Antibody Fv substitutions against a NinX family phage protein

The target was a NinX family phage protein from Endozoicomonas atrinae.

Target sequence: MTPTDINQKIASIVGLNIKTTDTGITFIKTPNKPDRHYNPAQDWADGGPLIDRYSICLIPTVTDEWIAIIGNEHGLSAAFGSHYSPLTAACLAIIQHHELIGHIGMTPAH

Starting Fv, numbered sequentially along each chain: VH: EVQLAESGGGLVQPGGSLRLSCAASGFTLSDYSIHWVRQVTGNGLEWVSTIHYRDITTYSDSVKGRFTVSRENAKNALFLQINGLRAGDTAVYYCARQDYDKYNALSLWGRGTLVTVSS VL: DIQMTQSPSSLSASLGDRVTITCRASQTIILGVNWYQQKPGKAPKLLIYGNVLQAIGVPSRFSGSGSGTDFTLTISSLQPEDFATYYCQQKDLGGYITFGQGTRLEIK

Predicted structure:
């Protein structure tokens, strides 16, 4: 999954009106306002609010990987992301969380 | 097509050395953590070593000090130097790519290369 | 080191059976457990990742469950192509990978 794919999936999940250029740059489209760059996978200004919204735990590792965790109230069936970028790891955890929710009728382990 | 291909296996005497190769096609190998995993015929999988982002390396305790993993970006390949070989090192050696969007799962495997240490 | 212990080591089953393979970790697993299928003479194939999620192209009869230290792979209705060896796997925060010892699934 590319950074462009990640940014587009996140924009879709959070309900933003976006356009992506042929070079992979994603913009938020607002009527009568300039387009605004959207890059939650790599820009803290875009990704930080998502970390807050999803209560993401970030863990640095000795292998230069960051682990992002979205836990449930029991710490089980949590969504996970990993990447050398903490913002990308967080975005991957959100995407996995959305996939898990999409399994309607599945009960997370208690 | 995204593929990994191992080579460099063969027959070697105890105490000998081999240099295994893992060539990547269809993706840039340095963007990923790549693992060596071995399997004795009829037995389970055993992790051997990993080269991570920025060439940070990790090794299982059974091979630490004898094996060295490295990456050569110009060839889009990684290498496993295996020294001080023992009968217990006889196995099929796989390289495997870790996918970031799959919880550190090993989603892409080569076909393996056989190392035989004669007794 | 986190040890992964699979149960059973082998089992025989008939076509159409529901098969359950378990994997117990010696410590709580934070990064999820992955499951692989391996047929003779072939490389392992990823089936399940992150405890529960199916890899691309994996039939819906394969499902994963569990959290903490106890994890399960289930085949809901056994097919002829499912006779293989199955492995669980984890990666810890130090970058160490461990596999379960494997479960050989054979035709009864």
């Amino acid at each position: 999954m590319t950074p462009t794919d990640i940014n587009q999936k996140i924009a879709s999940i959070v309900g933003l009106n976006i356009k992506t250029t042929d070079t992979g740059i994603t913009f938020i489209k607002t009527p009568n306002k300039p387009d605004r760059h959207y890059n939650p996978a790599q820009d803290w200004a875009d990704g930080g609010p998502l970390i807050d919204r999803y209560s993401i735990c970030l863990i640095p590792t000795v292998t230069d990987e960051w682990i992002a965790i979205i836990g449930n109230e029991h710490g089980l069936s949590a969504a996970f992301g990993s990447h050398y970028s903490p913002l990308t790891a967080a975005c991957l955890a959100i995407i996995q969380h959305h996939e898990l929710i999409g399994h309607i009728g599945m009960t997370p382990a208690h | 097509e995204v593929q990994l291909a191992e080579s460099g296996g063969g027959l070697v005497q105890p105490g000998g050395s081999l240099r295994l190769s893992c060539a990547a096609s269809g993706f840039t190998l340095s963007d990923y953590s790549i693992h060596w995993v071995r399997q004795v015929t009829g037995n389970g999988l055993e992790w051997v070593s990993t080269i991570h982002y920025r060439d940070i390396t990790t090794y299982s305790d059974s091979v630490k000090g004898r094996f060295t993993v490295s990456r050569e970006n110009a060839k889009n390949a990684l290498f496993l130097q295996i020294n001080g070989l023992r009968a217990g090192d006889t196995a099929v050696y796989y390289c495997a790519r870790q996918d970031y969007d799959k919880y550190n799962a090993l989603s892409l495997w080569g076909r393996g290369t056989l190392v035989t240490v004669s007794s | 080191d986190i040890q992964m212990t699979q149960s059973p080591s082998s089992l025989s089953a008939s076509l159409g059976d529901r098969v359950t393979i378990t994997c117990r970790a010696s410590q709580t697993i934070i990064l999820g457990v992955n499951w692989y299928q391996q047929k003779p003479g072939k490389a392992p194939k990823l089936l399940i990742y992150g405890n529960v999620l199916q890899a691309i192209g994996v039939p819906s009869r394969f499902s994963g469950s569990g959290s903490g230290t106890d994890f399960t792979l289930t085949i809901s209705s056994l097919q002829p192509e499912d006779f293989a060896t199955y492995y669980c796997q984890q990666k810890d925060l130090g970058g160490y990978i461990t596999f379960g010892q494997g479960t050989r699934l054979e035709i009864k």

Nothing was measured: every structure and every effect on binding was a computed prediction.

1. The first mutant combined heavy-chain I56M and D101K with light-chain L53W. I56 had rested against target T63 and D64, D101 had touched target M1 and made a backbone hydrogen bond to Q96, and L53 had grazed target Q96, E99 and H103. Predicted binding trailed far behind that of the starting template. No reliable complex emerged, so the loss could not be traced to any contact.

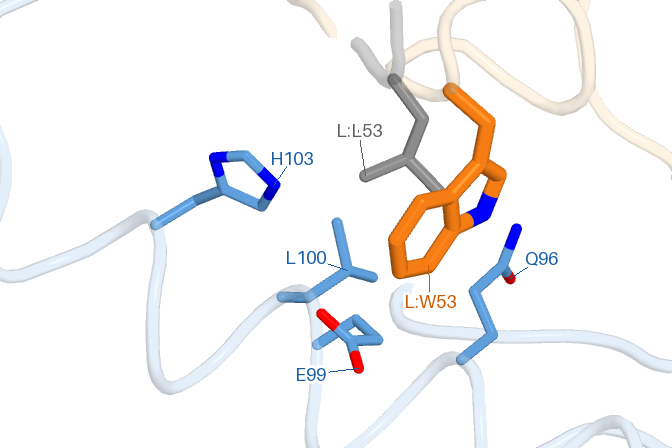
Light-chain L53W is shown with target Q96, E99, L100 and H103, the old side chain in gray, the new in orange and target residues in blue. The close-ups each come from a single predicted structure, whose polar contacts are dashed; a bond that most other predictions lack is treated as absent in the text.

2. Heavy-chain Y53K replaced a ring lying against target Y84, while light-chain L53S shortened the leucine near target Q96, E99 and H103. Modelled binding deteriorated. The Fv could not be placed with confidence, leaving lost nonpolar contact as only a possible cause.

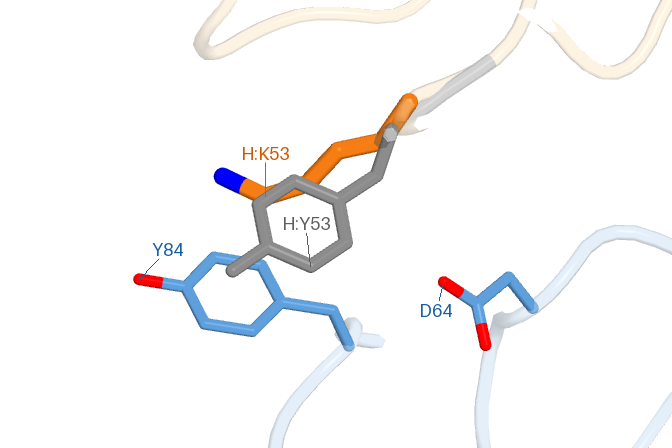
Heavy-chain Y53K is shown with target D64 and Y84.

3. Heavy-chain Y103M was paired with light-chain L53Y. Y103 had lain against target A79, F80 and Q96, whereas L53 had made only marginal contact. The predicted outcome was essentially no change in affinity, and the template was retained. M103 kept the same partners, and light-chain Y53 met target Q96, E99 and L100, hydrogen-bonding to the Q96 backbone. Heavy-chain D101 lost its bond to target Q96 but gained one to the M1 backbone, so gains and losses may have cancelled.

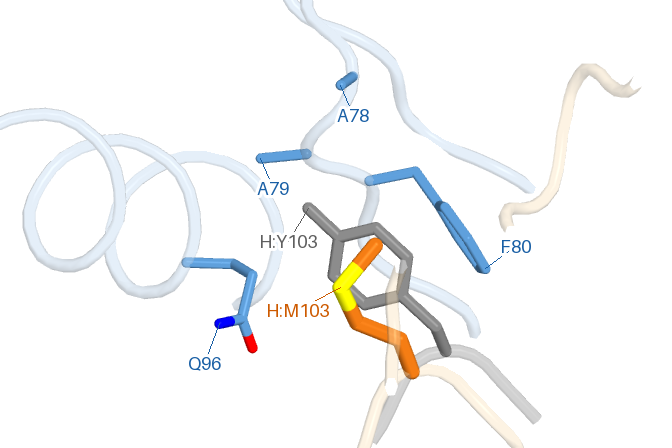
Heavy-chain Y103M is shown with target A78, A79, F80 and Q96.

4. Heavy-chain H52N and Y53G in CDR-H2 and Y100N in CDR-H3 removed rings that had touched target T63, Y84 and H83, respectively. In silico, this looked like an upgrade, and the mutant became the template. N52 and N100 hydrogen-bonded to the backbones of target T63 and S82, respectively. The G53 backbone bonded to target Y84, against which heavy-chain N52 and R54 settled. Smaller residues probably allowed a closer polar fit, outweighing lost bonds from heavy-chain Q98 and light-chain K91 to target E65, although no substitution could be credited individually.

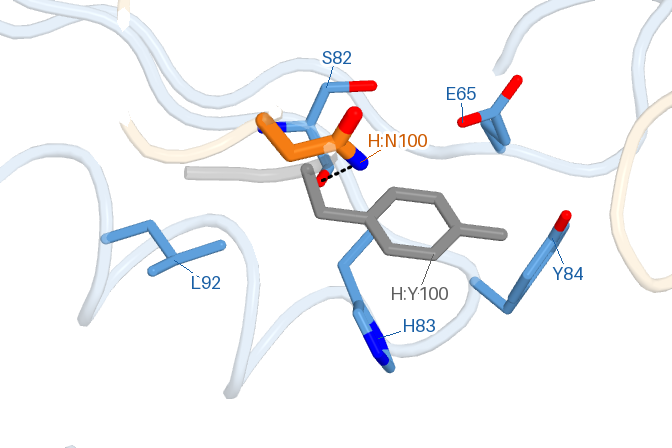
Heavy-chain Y100N is shown with target E65, S82, H83, Y84 and L92.

5. Heavy-chain N52W and R54V altered residues that both touched target Y84. N52 had also bonded to the target T63 backbone, and R54 had formed a salt bridge with target D64. The computed interaction was greatly weakened. No dependable pose was found, but crowding by tryptophan and loss of the charge pair were plausible causes.

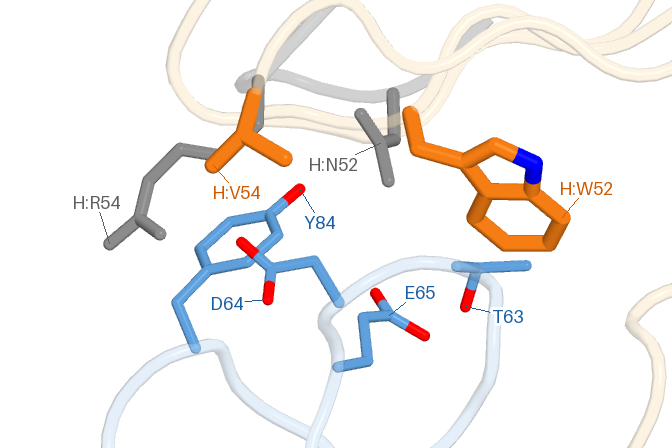
Heavy-chain N52W and R54V are shown with target T63, D64, E65 and Y84.

6. Heavy-chain G53V and D101H changed residues whose backbones had bonded to target Y84 and Q96, respectively. Predicted binding fell short of the template's. H101 kept the Q96 bond, bonded to the target M1 backbone and reached L92, while V53 touched target Y84 without a hydrogen bond. That loss may have outweighed the histidine's added contacts.

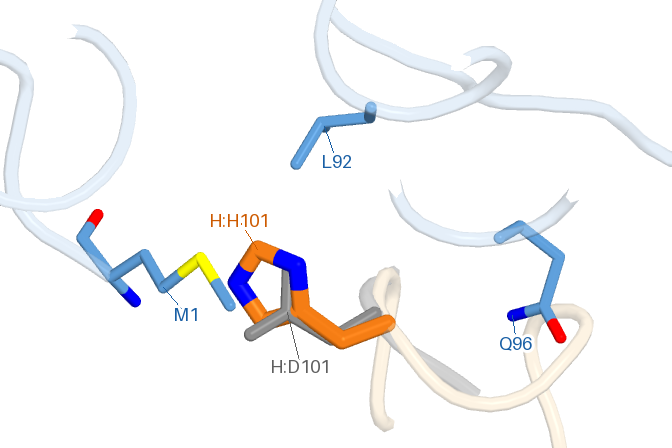
Heavy-chain D101H is shown with target M1, L92 and Q96.

7. Heavy-chain T58R and light-chain I30L replaced residues that had only brushed target T63 and A78, respectively. Modelled binding remained comparable, and neither substitution was kept. R58 leaned on target T63 and L30 on target I69, but these apparently peripheral contacts brought no net benefit.

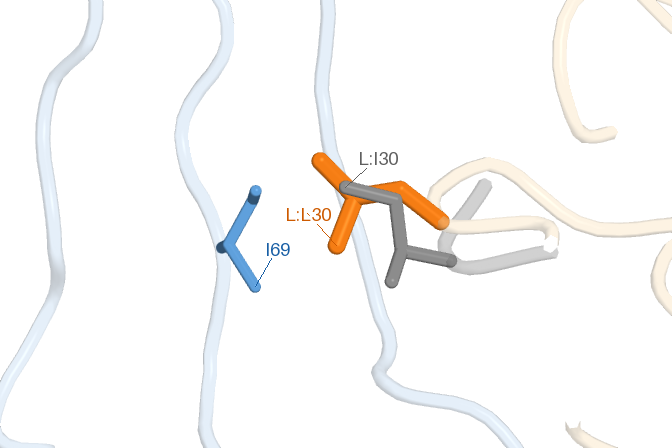
Light-chain I30L is shown with target I69.

8. Heavy-chain I34M in CDR-H1 was combined with heavy-chain Y103M. I34 had made no persistent target contact, while Y103 had bonded to the target A78 backbone and touched F80 and Q96. A gain of affinity was predicted, and this mutant became the template. M103 fitted against target A79, F80 and Q96, and heavy-chain D101 gained a bond to the target M1 backbone, though light-chain Y49 lost one to target E99. Flexible methionine may have suited this largely nonpolar patch. However, Y103M had brought no gain in mutant 3, and M34, although still without a target partner, may have helped indirectly.

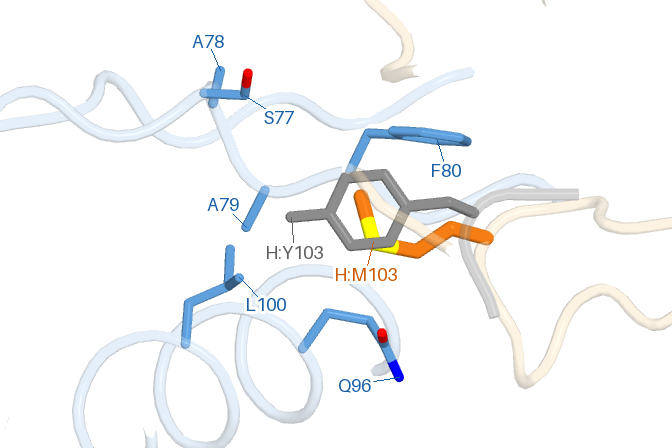
Heavy-chain Y103M is shown with target S77, A78, A79, F80, Q96 and L100.

9. Heavy-chain T58V and Q98E accompanied light-chain G94S. T58 and G94 had skimmed target T63 and V62, respectively, and Q98 had lacked a steady partner. Computationally, the change looked neutral, and the template stood. V58 and S94 stayed marginal, while E98 lay near the like charge of target E65 without an evident penalty.

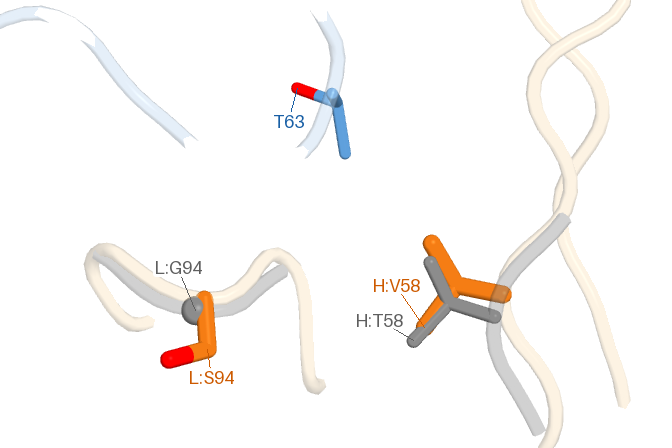
Light-chain G94S and heavy-chain T58V are shown with target T63.

10. Heavy-chain R54E reversed the charge paired with target D64, and heavy-chain D101Y enlarged a residue bonded to target M1 and Q96. The predicted interaction was weakened. E54 kept only its contact with target Y84. Y101 spread over target M1, K9, L92 and I95 and hydrogen-bonded to K9, but this apparently failed to repay the lost salt bridge and the aspartate's hydrogen bonds.

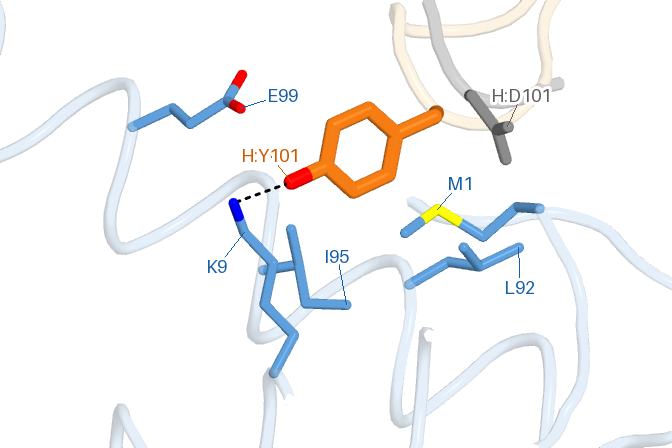
Heavy-chain D101Y is shown with target M1, K9, L92, I95 and E99.

11. Heavy-chain G53V and I56T were joined by light-chain G94M. G53 had bonded to target Y84, I56 had covered target T63 and D64, and G94 had grazed target V62. Computed binding trailed that of the template. M94 rested on target V62, but T56 no longer reached target D64, V53 again lacked the bond to target Y84, and heavy-chain N52 left that ring. A looser CDR-H2 fit was the likely cause.

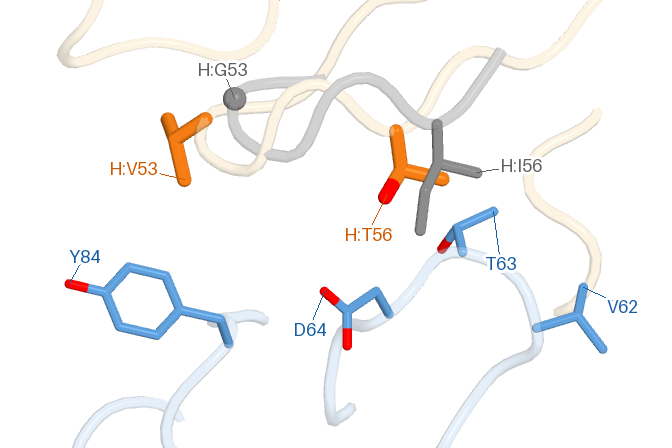
Heavy-chain I56T and G53V are shown with target V62, T63, D64 and Y84.

12. Heavy-chain G53D and R54L replaced the glycine bonded to target Y84 and the arginine paired with target D64. Modelled binding deteriorated sharply. L54 touched target D64 and Y84 but could form no salt bridge, and D53 lost the Y84 bond and sat near target E65. The more negative loop was probably repelled by this acidic patch.

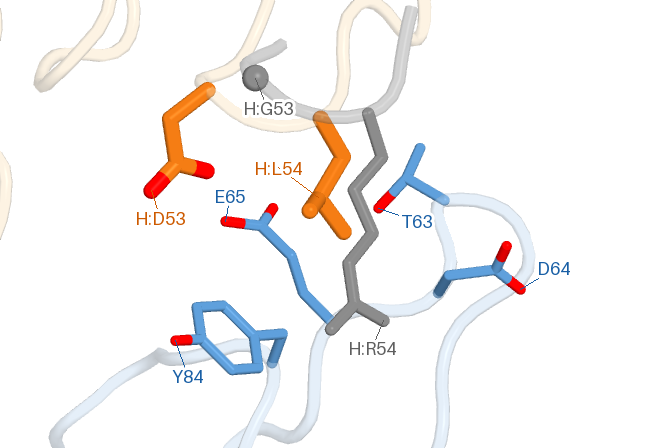
Heavy-chain R54L and G53D are shown with target T63, D64, E65 and Y84.

13. Heavy-chain T58V and D101S altered a slight contact with target T63 and a residue hydrogen-bonded to target M1 and Q96. No appreciable change in affinity was predicted, and the template was retained. V58 remained marginal and S101 merely touched target M1, suggesting that the aspartate's bonds were dispensable.

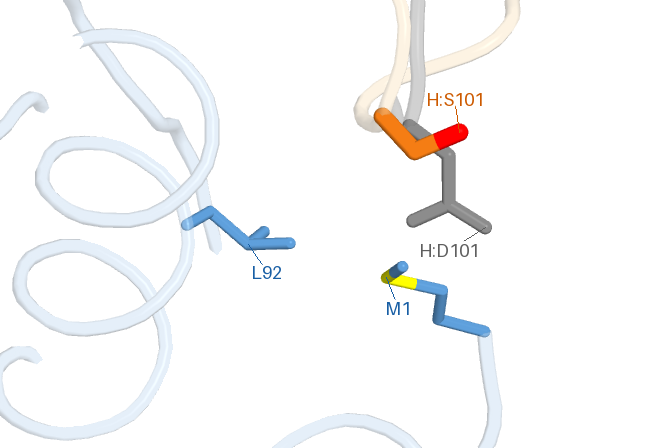
Heavy-chain D101S is shown with target M1 and L92.

14. Heavy-chain D101S, beside target M1 and Q96, was next paired with light-chain N51T, where asparagine had hydrogen-bonded to target S77. In silico, this looked like an even exchange, and it was not adopted. S101 kept the M1 contact and the backbone bond to Q96, while T51 only brushed S77. Light-chain Y49 regained its bond to target E99, perhaps compensating.

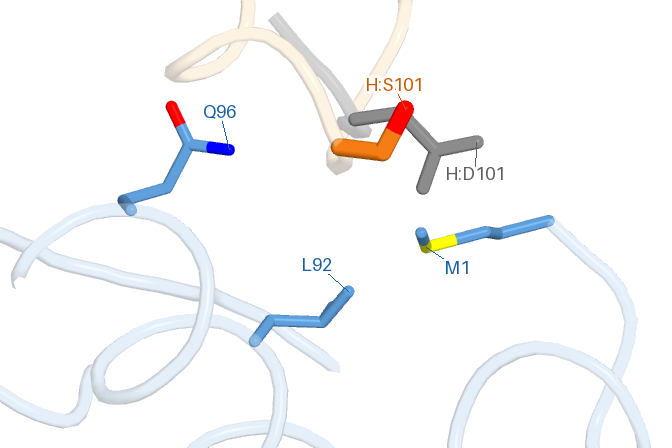
Heavy-chain D101S is shown with target M1, L92 and Q96.

15. Heavy-chain T58V and light-chain G94S were tried as a pair, at positions that had skimmed target T63 and V62. The computed interaction was preserved, and the template stood. Both new residues stayed at the fringe, probably too distant to matter.

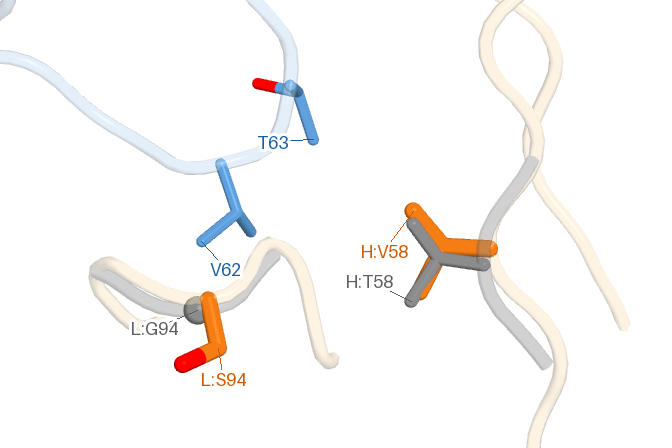
Light-chain G94S and heavy-chain T58V are shown with target V62 and T63.

16. Heavy-chain K102L accompanied light-chain G94S. K102 had made no lasting target contact, and G94 had grazed target V62. Predicted binding resembled that of the template, which was kept. L102 found no partner and S94 scarcely reached target V62 and T63, consistent with minor roles for both.

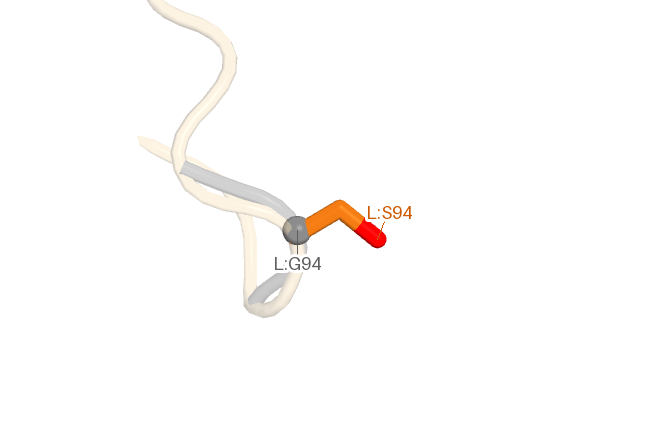
Light-chain G94S is shown with no target residue close enough to be drawn.

The best design was mutant 8, which carried heavy-chain I34M, H52N, Y53G, Y100N and Y103M. Its predicted binding far surpassed that of the starting Fv, and its interface was modelled with moderate confidence.

Final sequence: VH: EVQLAESGGGLVQPGGSLRLSCAASGFTLSDYSMHWVRQVTGNGLEWVSTINGRDITTYSDSVKGRFTVSRENAKNALFLQINGLRAGDTAVYYCARQDNDKMNALSLWGRGTLVTVSS VL: DIQMTQSPSSLSASLGDRVTITCRASQTIILGVNWYQQKPGKAPKLLIYGNVLQAIGVPSRFSGSGSGTDFTLTISSLQPEDFATYYCQQKDLGGYITFGQGTRLEIK

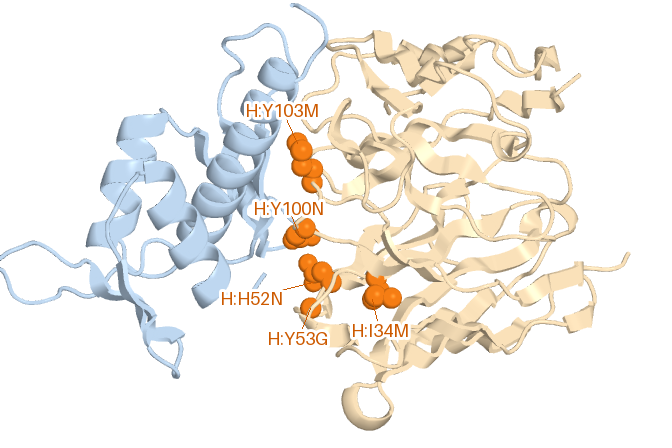
The whole final complex is shown with the target in pale blue, the binder in pale orange and side chains differing from the start as orange spheres.

Because substitutions were always tried in groups, preferences at single positions remained inferences. In CDR-H2, the predictions favored a small polar residue at heavy-chain 52 to bond with target T63 and E65, glycine at 53 against target Y84, arginine at 54 opposite target D64, and isoleucine at 56 over target T63 and D64. In CDR-H3, they favored asparagine at heavy-chain 100 for the target S82 backbone, a small polar residue such as aspartate or serine at 101, and methionine at 103 on target A79, F80 and Q96. Nonpolar light-chain residues completed the site, with L31 on target I67 and F80, V52 on target H103, and L53 on target E99, L100 and H103.

The predictions disfavored every mutant that replaced heavy-chain G53, R54 or I56, or put lysine, histidine or tyrosine at heavy-chain 101. Substitutions at heavy-chain 58 and 102 and serine at light-chain 94 offered little. Above all, they favored a compact CDR-H2 that kept its positive charge, without added bulk or acidic side chains beside target D64, E65 and Y84.